# A nanobody against the Microvirga protease inhibitor Inh

The target is protease inhibitor Inh from Microvirga: MTASTRTMGSLLLAAVLLGGTGSPAGAASLSELQGAWVINSAQCSDVFTKRSGRFAFRPGKRNADTSFIINGSRIQGARATCTLASEKQTADGLKAVLDCSSRMMVGALPVTFRTPGPNTIVKFDPDFPDLTATFTRCN

The starting nanobody, numbered sequentially along its chain, is: QVQLVESGGGLVQAGGSLRLSCAASGFDIEDLSVAWYRQAPGKEREWVAAIWEDGDDGKYADSVKGRFTISRDNAKNTVYLQMNSLKPEDTAVYYCYVLSFFRYWGQGTQVTVSA

Modelled complex:
């Protein structure tokens, strides 16, 4: 008698349920923010090409400071490359120090990110907190 | 070369008006949040007004609300601060501030309001 392997489907459903919760409130590290990001009203296809799941900046459409790619410990902007030097989750959000290299700067860049959802970064400057910049993940 | 240049400052009598401009070059201000800050001699730099990337309306510090209006003209790549009913306590260097992945300040423009 062929007893069907119908019980194996239940184990797959259990595995899905165990993986179900998102991150705690706000990102704990840069590893949760991987991907390509554009400022709120910009279109991802205007800024990036996507090939085999990887984003790259379009030539000639470099919006220097309104878009970036986070890949591992690297943050690639249009005109700058930064590497994560340190990070810390705080009450204000994810605070990080980036070692950046561009035409205009070489050195440490402190940043503060709030992450109200998995596809949103709100960047602000703690010294001038009255203004924020909102970025959206590209898919 | 990214640059912010303020203009339109000067000497004006109390009750008068000035219009400040913040012109951006090397990037588009479309989709960016822009703020005005000011610094009086011996004081810390203080926030005056801001306009967000999608904003039709500005937000204002209580000391300037109802007298100052922030606006943007994306076609001219410029943000404005219309300052009406000026008071001697509005005397300061006014700075344009843009926040994206980096942060940018203009050089400042002097506003002097005489009694």
């Amino acid at each position: 008698m062929t007893a069907s392997t119908r019980t194996m489907g239940s184990l797959l459903l259990a595995a899905v349920l165990l993986g179900g919760t998102g991150s705690p409130a706000g990102a704990a590290s840069l590893s949760e923010l991987q991907g390509a990001w554009v400022i709120n009203s910009a279109q991802c296809s205007d800024v990036f090409t996507k090939r085999s799941g990887r984003f790259a900046f379009r030539p000639g459409k470099r919006n220097a400071d309104t878009s970036f790619i986070i890949n591992g410990s690297r943050i690639q902007g249009a005109r700058a490359t930064c590497t994560l030097a340190s990070e810390k989750q705080t009450a204000d959000g994810l605070k990080a120090v980036l070692d950046c290299s561009s035409r205009m700067m070489v050195g440490a860049l402190p940043v503060t990110f709030r992450t109200p959802g998995p596809n949103t970064i709100v960047k602000f400057d703690p010294d001038f907190p009255d203004l924020t910049a909102t970025f959206t993940r590209c898919n | 070369q990214v640059q912010l240049v303020e203009s339109g400052g000067g000497l004006v009598q109390a009750g008068g008006s000035l219009r400040l401009s913040c012109a951006a070059s090397g990037f588009d201000i479309e989709d960016l949040s822009v703020a005005w800050y000011r610094q009086a001699p011996g004081k810390e730099r203080e926030w005056v007004a801001a306009i967000w990337e999608d904003g039709d309306d500005g937000k204002y510090a209580d000391s300037v609300k109802g007298r100052f209006t922030i606006s943007r003209d994306n076609a001219k790549n410029t943000v404005y601060l219309q300052m009406n009913s000026l008071k001697p306590e509005d005397t300061a260097v006014y700075y344009c501030y843009v926040l994206s992945f980096f942060r940018y300040w203009g050089q400042g423009t002097q506003v002097t309001v005489s009694a």

All structures and changes in binding described here are predicted, not measured.

## Around the target's L131 and D65

The first mutant carries A50→I in CDR2, and predicted binding drops sharply. The binder's A50 only grazes the target's L131, and with isoleucine there is no reliable model of the complex. A branched side chain may need more room than this spot offers.

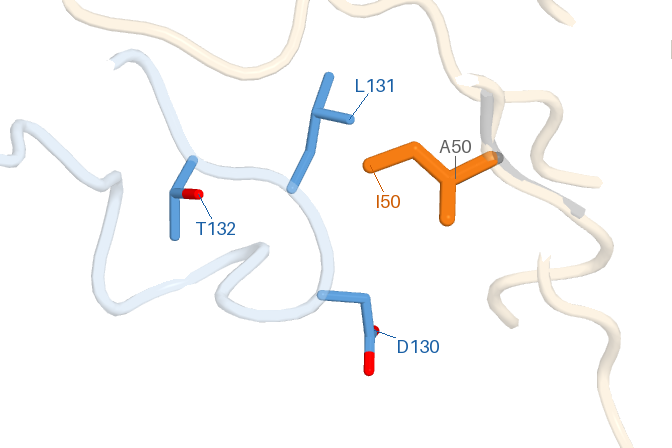
A50→I laid onto the earlier design's pose near the target's D130, L131 and T132, with the old side chain gray, the new one orange and target residues blue. In every panel, a dashed line is a polar contact in that particular model; only those that persist from model to model count as bonds in the text.

With A35→F in CDR1 and S100→H in CDR3, the binder is predicted to fall far short of the working design, which is still the starting sequence. A35 rests against the target's L131, while S100 hydrogen-bonds to the backbone of D65 and, through its own backbone, to K123. The mutant cannot be placed with confidence. Both changes put a ring where a small residue fits, so crowding is plausible, though either could be responsible.

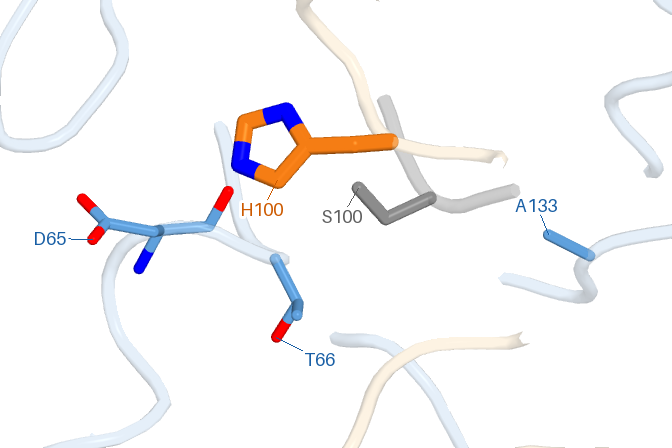
S100→H, with the target's D65, T66 and A133.

E53→N in CDR2 is predicted to be neutral for binding. The glutamate only brushes the target's N40 and T134, and the asparagine brushes I39 and N40. Charge seems to matter little at so peripheral a position, and E53 stays.

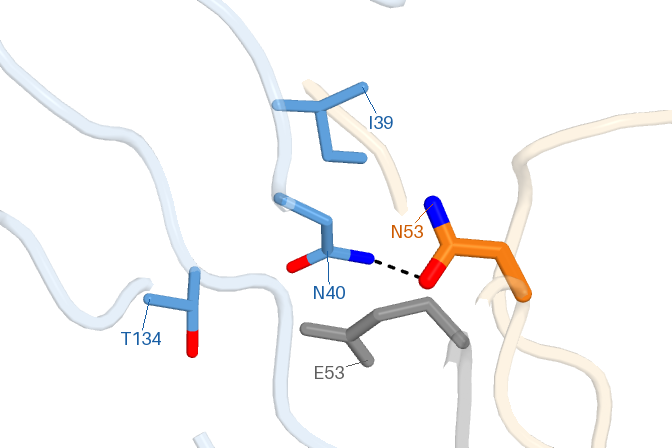
E53→N, with the target's I39, N40 and T134.

## The tip of CDR3 and its surroundings

A mutant combining V34→L in CDR1 with F101→R in CDR3 appears, in the model, to bind far more weakly than the working design. V34 hardly reaches the target's L131, but F101 sits among the hydrophobic side chains of F68, I75, L98 and L109, its backbone hydrogen-bonded to D65 and K123. No dependable pose emerges. Burying a charge in that pocket is the likelier problem, although the leucine may contribute.

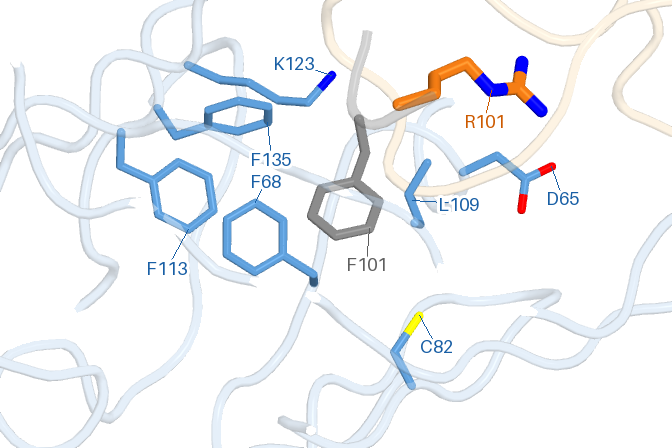
F101→R, with the target's D65, F68, C82, L109, F113, K123 and F135.

Next come G26→N and L32→T in CDR1, E53→V and again F101→R, and the computed change in binding is a large decrease. G26 and E53 are marginal contacts, near the target's R79 and N40 respectively, while L32 leans on T66. The mutant's placement is uncertain. Arginine at 101 is again the suspect, but its effect cannot be separated from the rest.

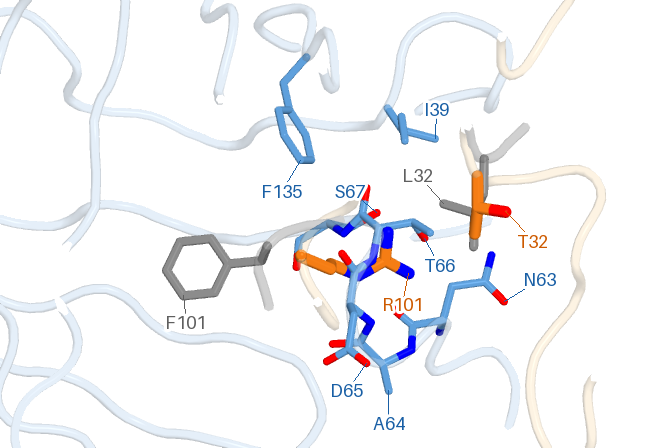
F101→R and L32→T laid onto the earlier design's pose, with the target's I39, N63 to S67 and F135.

## CDR1 and the base of CDR3

With S33→T alone, the binder underperforms the working design in the prediction. The CDR1 serine touches the target's L131 and hydrogen-bonds to the backbone of T132. Threonine keeps the L131 contact but loses the bond, perhaps because its methyl group turns the hydroxyl away. Farther off, the binder's F101 loses its backbone bond with D65, suggesting a shifted fit. Serine is retained.

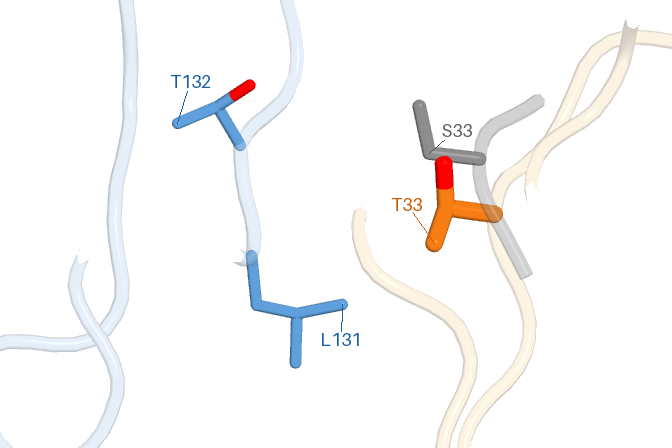
S33→T, with the target's L131 and T132.

Y104→K in CDR3 is computed to be unfavorable for binding. The tyrosine lies against the target's D65 and hydrogen-bonds to it. Lysine might seem a natural partner for an aspartate, yet it scarcely reaches D65, and the binder's S33 and W52 also lose touch with L131. An exposed, flexible amine is probably a poor substitute for a well-seated ring, and Y104 stays.

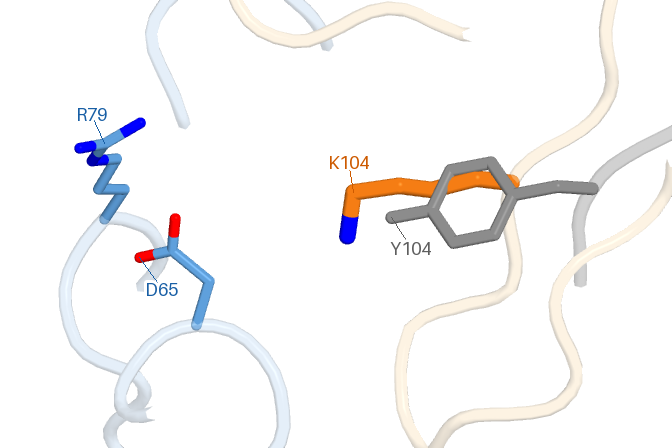
Y104→K, with the target's D65 and R79.

The mutant with D31→Y and S33→D, both in CDR1, looks in the prediction to bind more strongly than the working design. D31 offers a hydrogen bond to the target's S41, whereas Y31 lies against S41 and A42 and bonds to N40 through its backbone. D33 keeps the L131 contact, though the T132 bond is absent in this model. The binder's L32 also reaches I39, and E53 bonds to S41. Broader coverage of this stretch may explain the gain, but neither change can take sole credit. Both enter the working design.

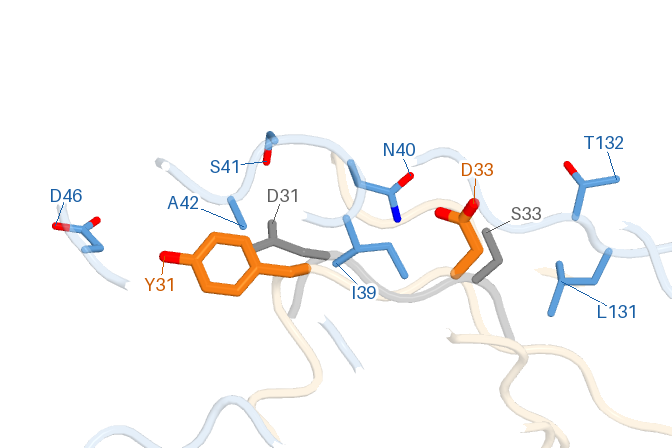
D31→Y and S33→D, with the target's I39 to A42, D46, L131 and T132.

## The target's K123 to A133 surface and its R62 loop

W52→F in CDR2 arrives with L99→F, S100→A and R103→D in CDR3, and predicted binding increases. F52 rests on the target's D130, where the tryptophan touched L131. L99 reaches only T132 and A133, while F99 also covers K123, F124, D125 and L131. A100 gives up the serine's bond to D65, but stays against T66 and bonds through its backbone to K123. D103 loses the arginine's salt bridge with D125 and lies loosely near K123.

The binder's V2, G26 and F27 also gain backbone hydrogen bonds to the target's D65, N63 and R62, respectively, while A35 and Y37 lose their contacts. The spread of the F99 ring is an attractive explanation, but this mutant does not isolate it. All four changes are carried forward.

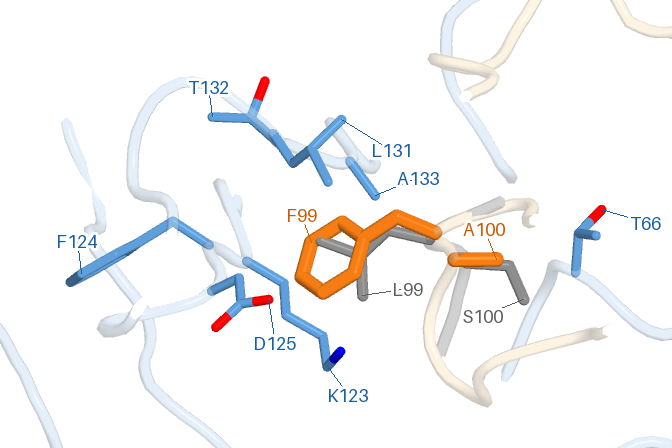
L99→F and S100→A, with the target's T66, K123 to D125 and L131 to A133.

With F27→H in CDR1, the modelled binder does worse than the working design. F27 lies on the target's T66, its backbone bonded to R62. Histidine makes new hydrogen bonds to N63 and T66, but the R62 bond goes, as does the backbone pairing of the binder's G26 with N63. The new polar contacts apparently do not repay the disturbance to the loop, and F27 stays.

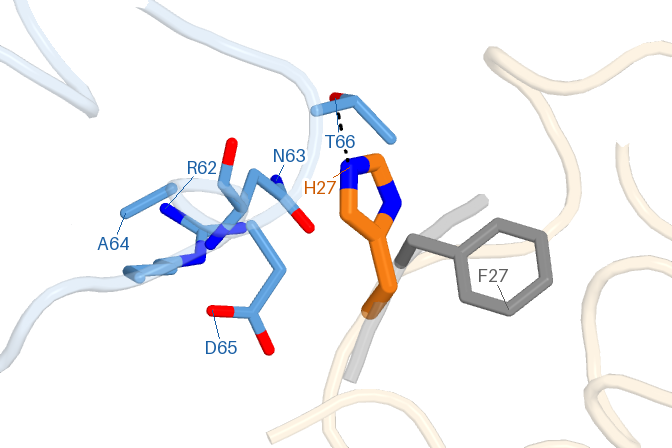
F27→H, with the target's R62 to T66.

F99→Y is predicted to be strongly unfavorable for binding. Tyrosine keeps most of the phenylalanine's contacts and adds hydrogen bonds to the target's K123 and the backbone of F124 and D125. However, it leaves A133, and the binder's V2 and G26 lose their backbone bonds to D65 and N63. Accommodating the hydroxyl may nudge the whole binder out of position, although the contacts alone hardly explain so large a loss. F99 is kept.

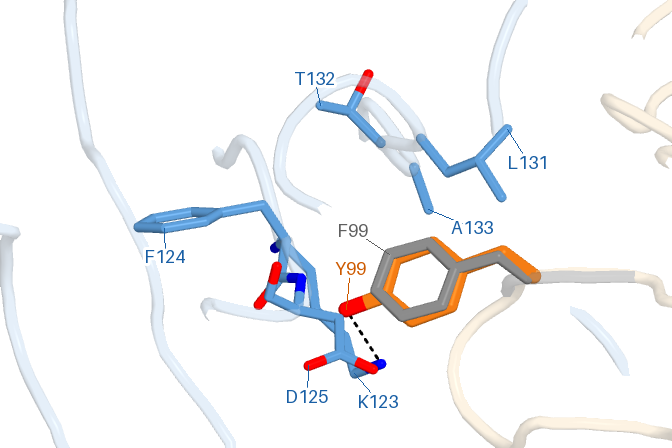
F99→Y, with the target's K123 to D125 and L131 to A133.

## CDR1 beside the target's I39

The L32→F mutant seems, by prediction, to bind more tightly than the working design. At this stage the leucine touches only the target's I39, while the larger ring spans I39 and T66, plausibly filling the space between them. The binder's K59 gains contact with F128 and F102 with G77, although Y31 loses its S41 contact and its bond to N40. F32 joins the working design.

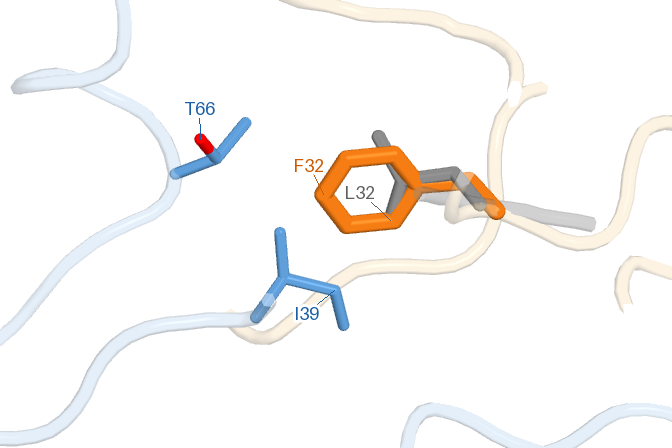
L32→F, with the target's I39 and T66.

For Y31→F, computed binding is essentially unchanged. Either ring lies against the target's I39 and N40, so the hydroxyl appears dispensable here. The working design keeps Y31.

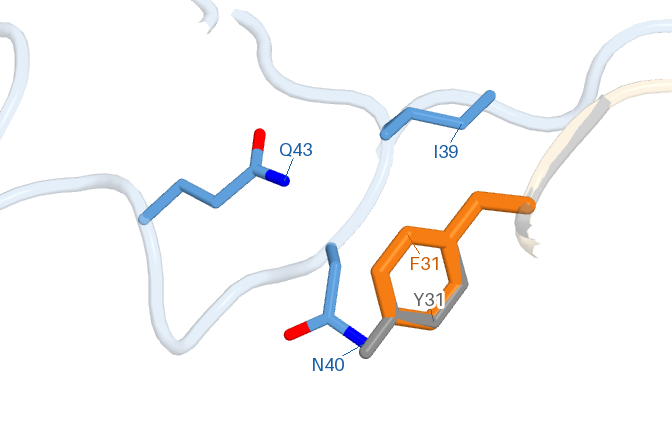
Y31→F, with the target's I39, N40 and Q43.

## The hydrophobic contacts of CDR3 and the flanking loops

With F102→Y, the binder is predicted to perform far below the working design. The phenylalanine nestles against the target's G77, A80, C82 and L109, and tyrosine holds only L109. The neighbors suffer too: the binder's F101 loses its backbone bond to K123, and D103 loses the salt bridge it makes with that lysine in the working design. This snug, largely nonpolar site probably has no place for a hydroxyl, and F102 stays.

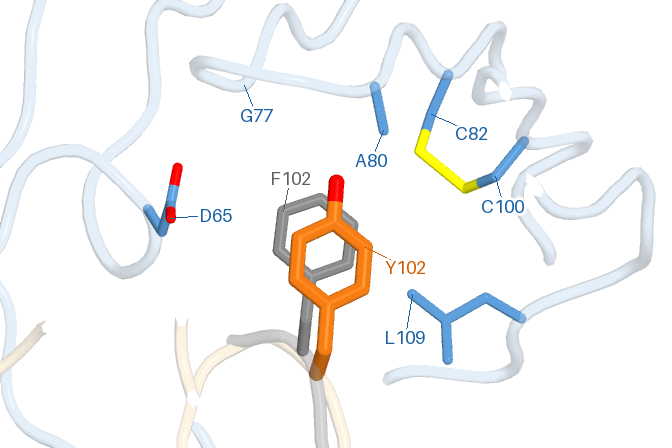
F102→Y, with the target's D65, G77, A80, C82, C100 and L109.

F32→R together with F101→Q is very unfavorable for predicted binding. F32 bridges the target's I39 and T66, and F101 now lies among F68, I75, L98, F113 and F135. The mutant yields no trustworthy complex. Glutamine is uncharged, so polarity alone may be enough to spoil the pocket, but the loss of F32 clouds that reading.

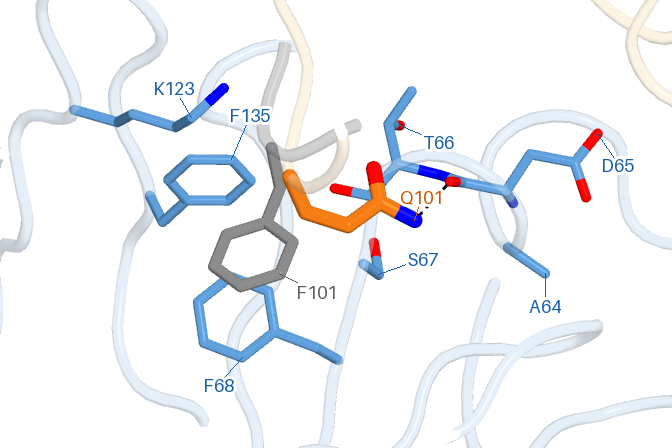
F101→Q, with the target's A64 to F68, K123 and F135.

The mutant pairing F101→R with Y104→R likewise appears, in the calculation, to bind much more weakly than the working design. It removes both the ring in the pocket and the tyrosine that bonds to the backbone of the target's D65, and its pose is unresolved. Since lysine at 104 was unfavorable by itself, both changes may contribute.

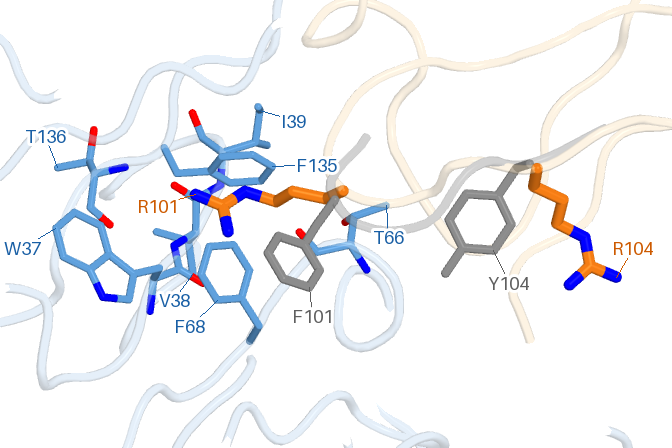
F101→R and Y104→R laid onto the earlier design's pose, with the target's W37 to I39, T66, F68, F135 and T136.

With F27→L, D28→Y and D33→I in CDR1 and Y97→E in CDR3, predicted binding falls steeply. In the working design, F27 rests on the target's T66, D28 forms a salt bridge with R62 and hydrogen-bonds to N63, and D33 touches L131 and bonds to the backbone of T132. Y97 only skims L131. The mutant has no convincing pose. Losing both aspartates' polar contacts could account for this, but the blame cannot be divided.

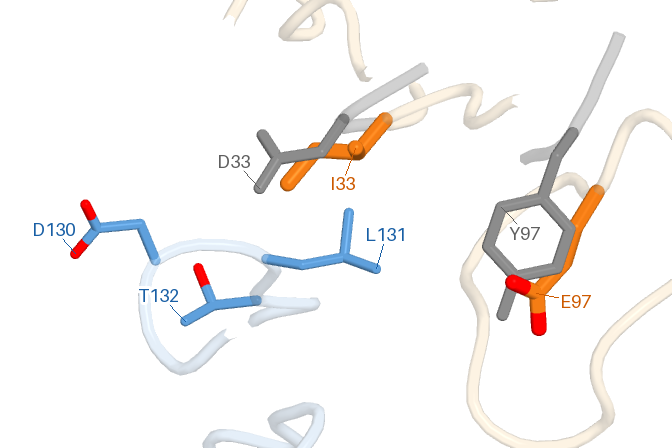
D33→I and Y97→E, with the target's D130, L131 and T132.

## What the target wants

The best design carries D31→Y, L32→F, S33→D, W52→F, L99→F, S100→A and R103→D. It is predicted to bind far better than the start, with a confidently modelled interface, and its sequence is: QVQLVESGGGLVQAGGSLRLSCAASGFDIEYFDVAWYRQAPGKEREWVAAIFEDGDDGKYADSVKGRFTISRDNAKNTVYLQMNSLKPEDTAVYYCYVFAFFDYWGQGTQVTVSA

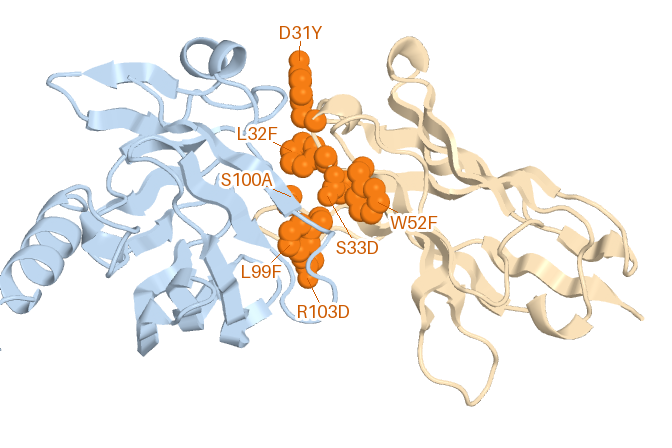
The final complex, with the target pale blue, the binder pale orange and the side chains that differ from the start as orange spheres.

Above all, the predictions favor nonpolar rings in the binder's CDR3. F99 covers the target's K123 to D125 and L131 to A133, F101 fills the pocket lined by F68, I75, L98, F113 and F135, and F102 sits against G77, A80, C82 and L109. Even an added hydroxyl is costly at 99 or 102. Every mutant with a polar or charged residue at 101 fares badly, though each also carries other changes.

In CDR1, the predictions favor phenylalanine at 27 against the target's T66, and at 32 between T66 and I39. At 31, tyrosine and phenylalanine do equally well. Polar contacts frame these rings: the binder's D28 pairs with R62, D103 with K123 and K59 with D130, while D33 and Y104 bond to the backbone of T132 and D65, respectively.

The models also argue for keeping position 50 small, and less directly 35 and 100, and for avoiding β-branched residues at 33 and positive charge at 104. Extra side-chain hydrogen bonds are not a gain in themselves: at 27 and 99 they come with lost backbone bonds to the target's R62 to D65 loop, and with weaker predicted binding.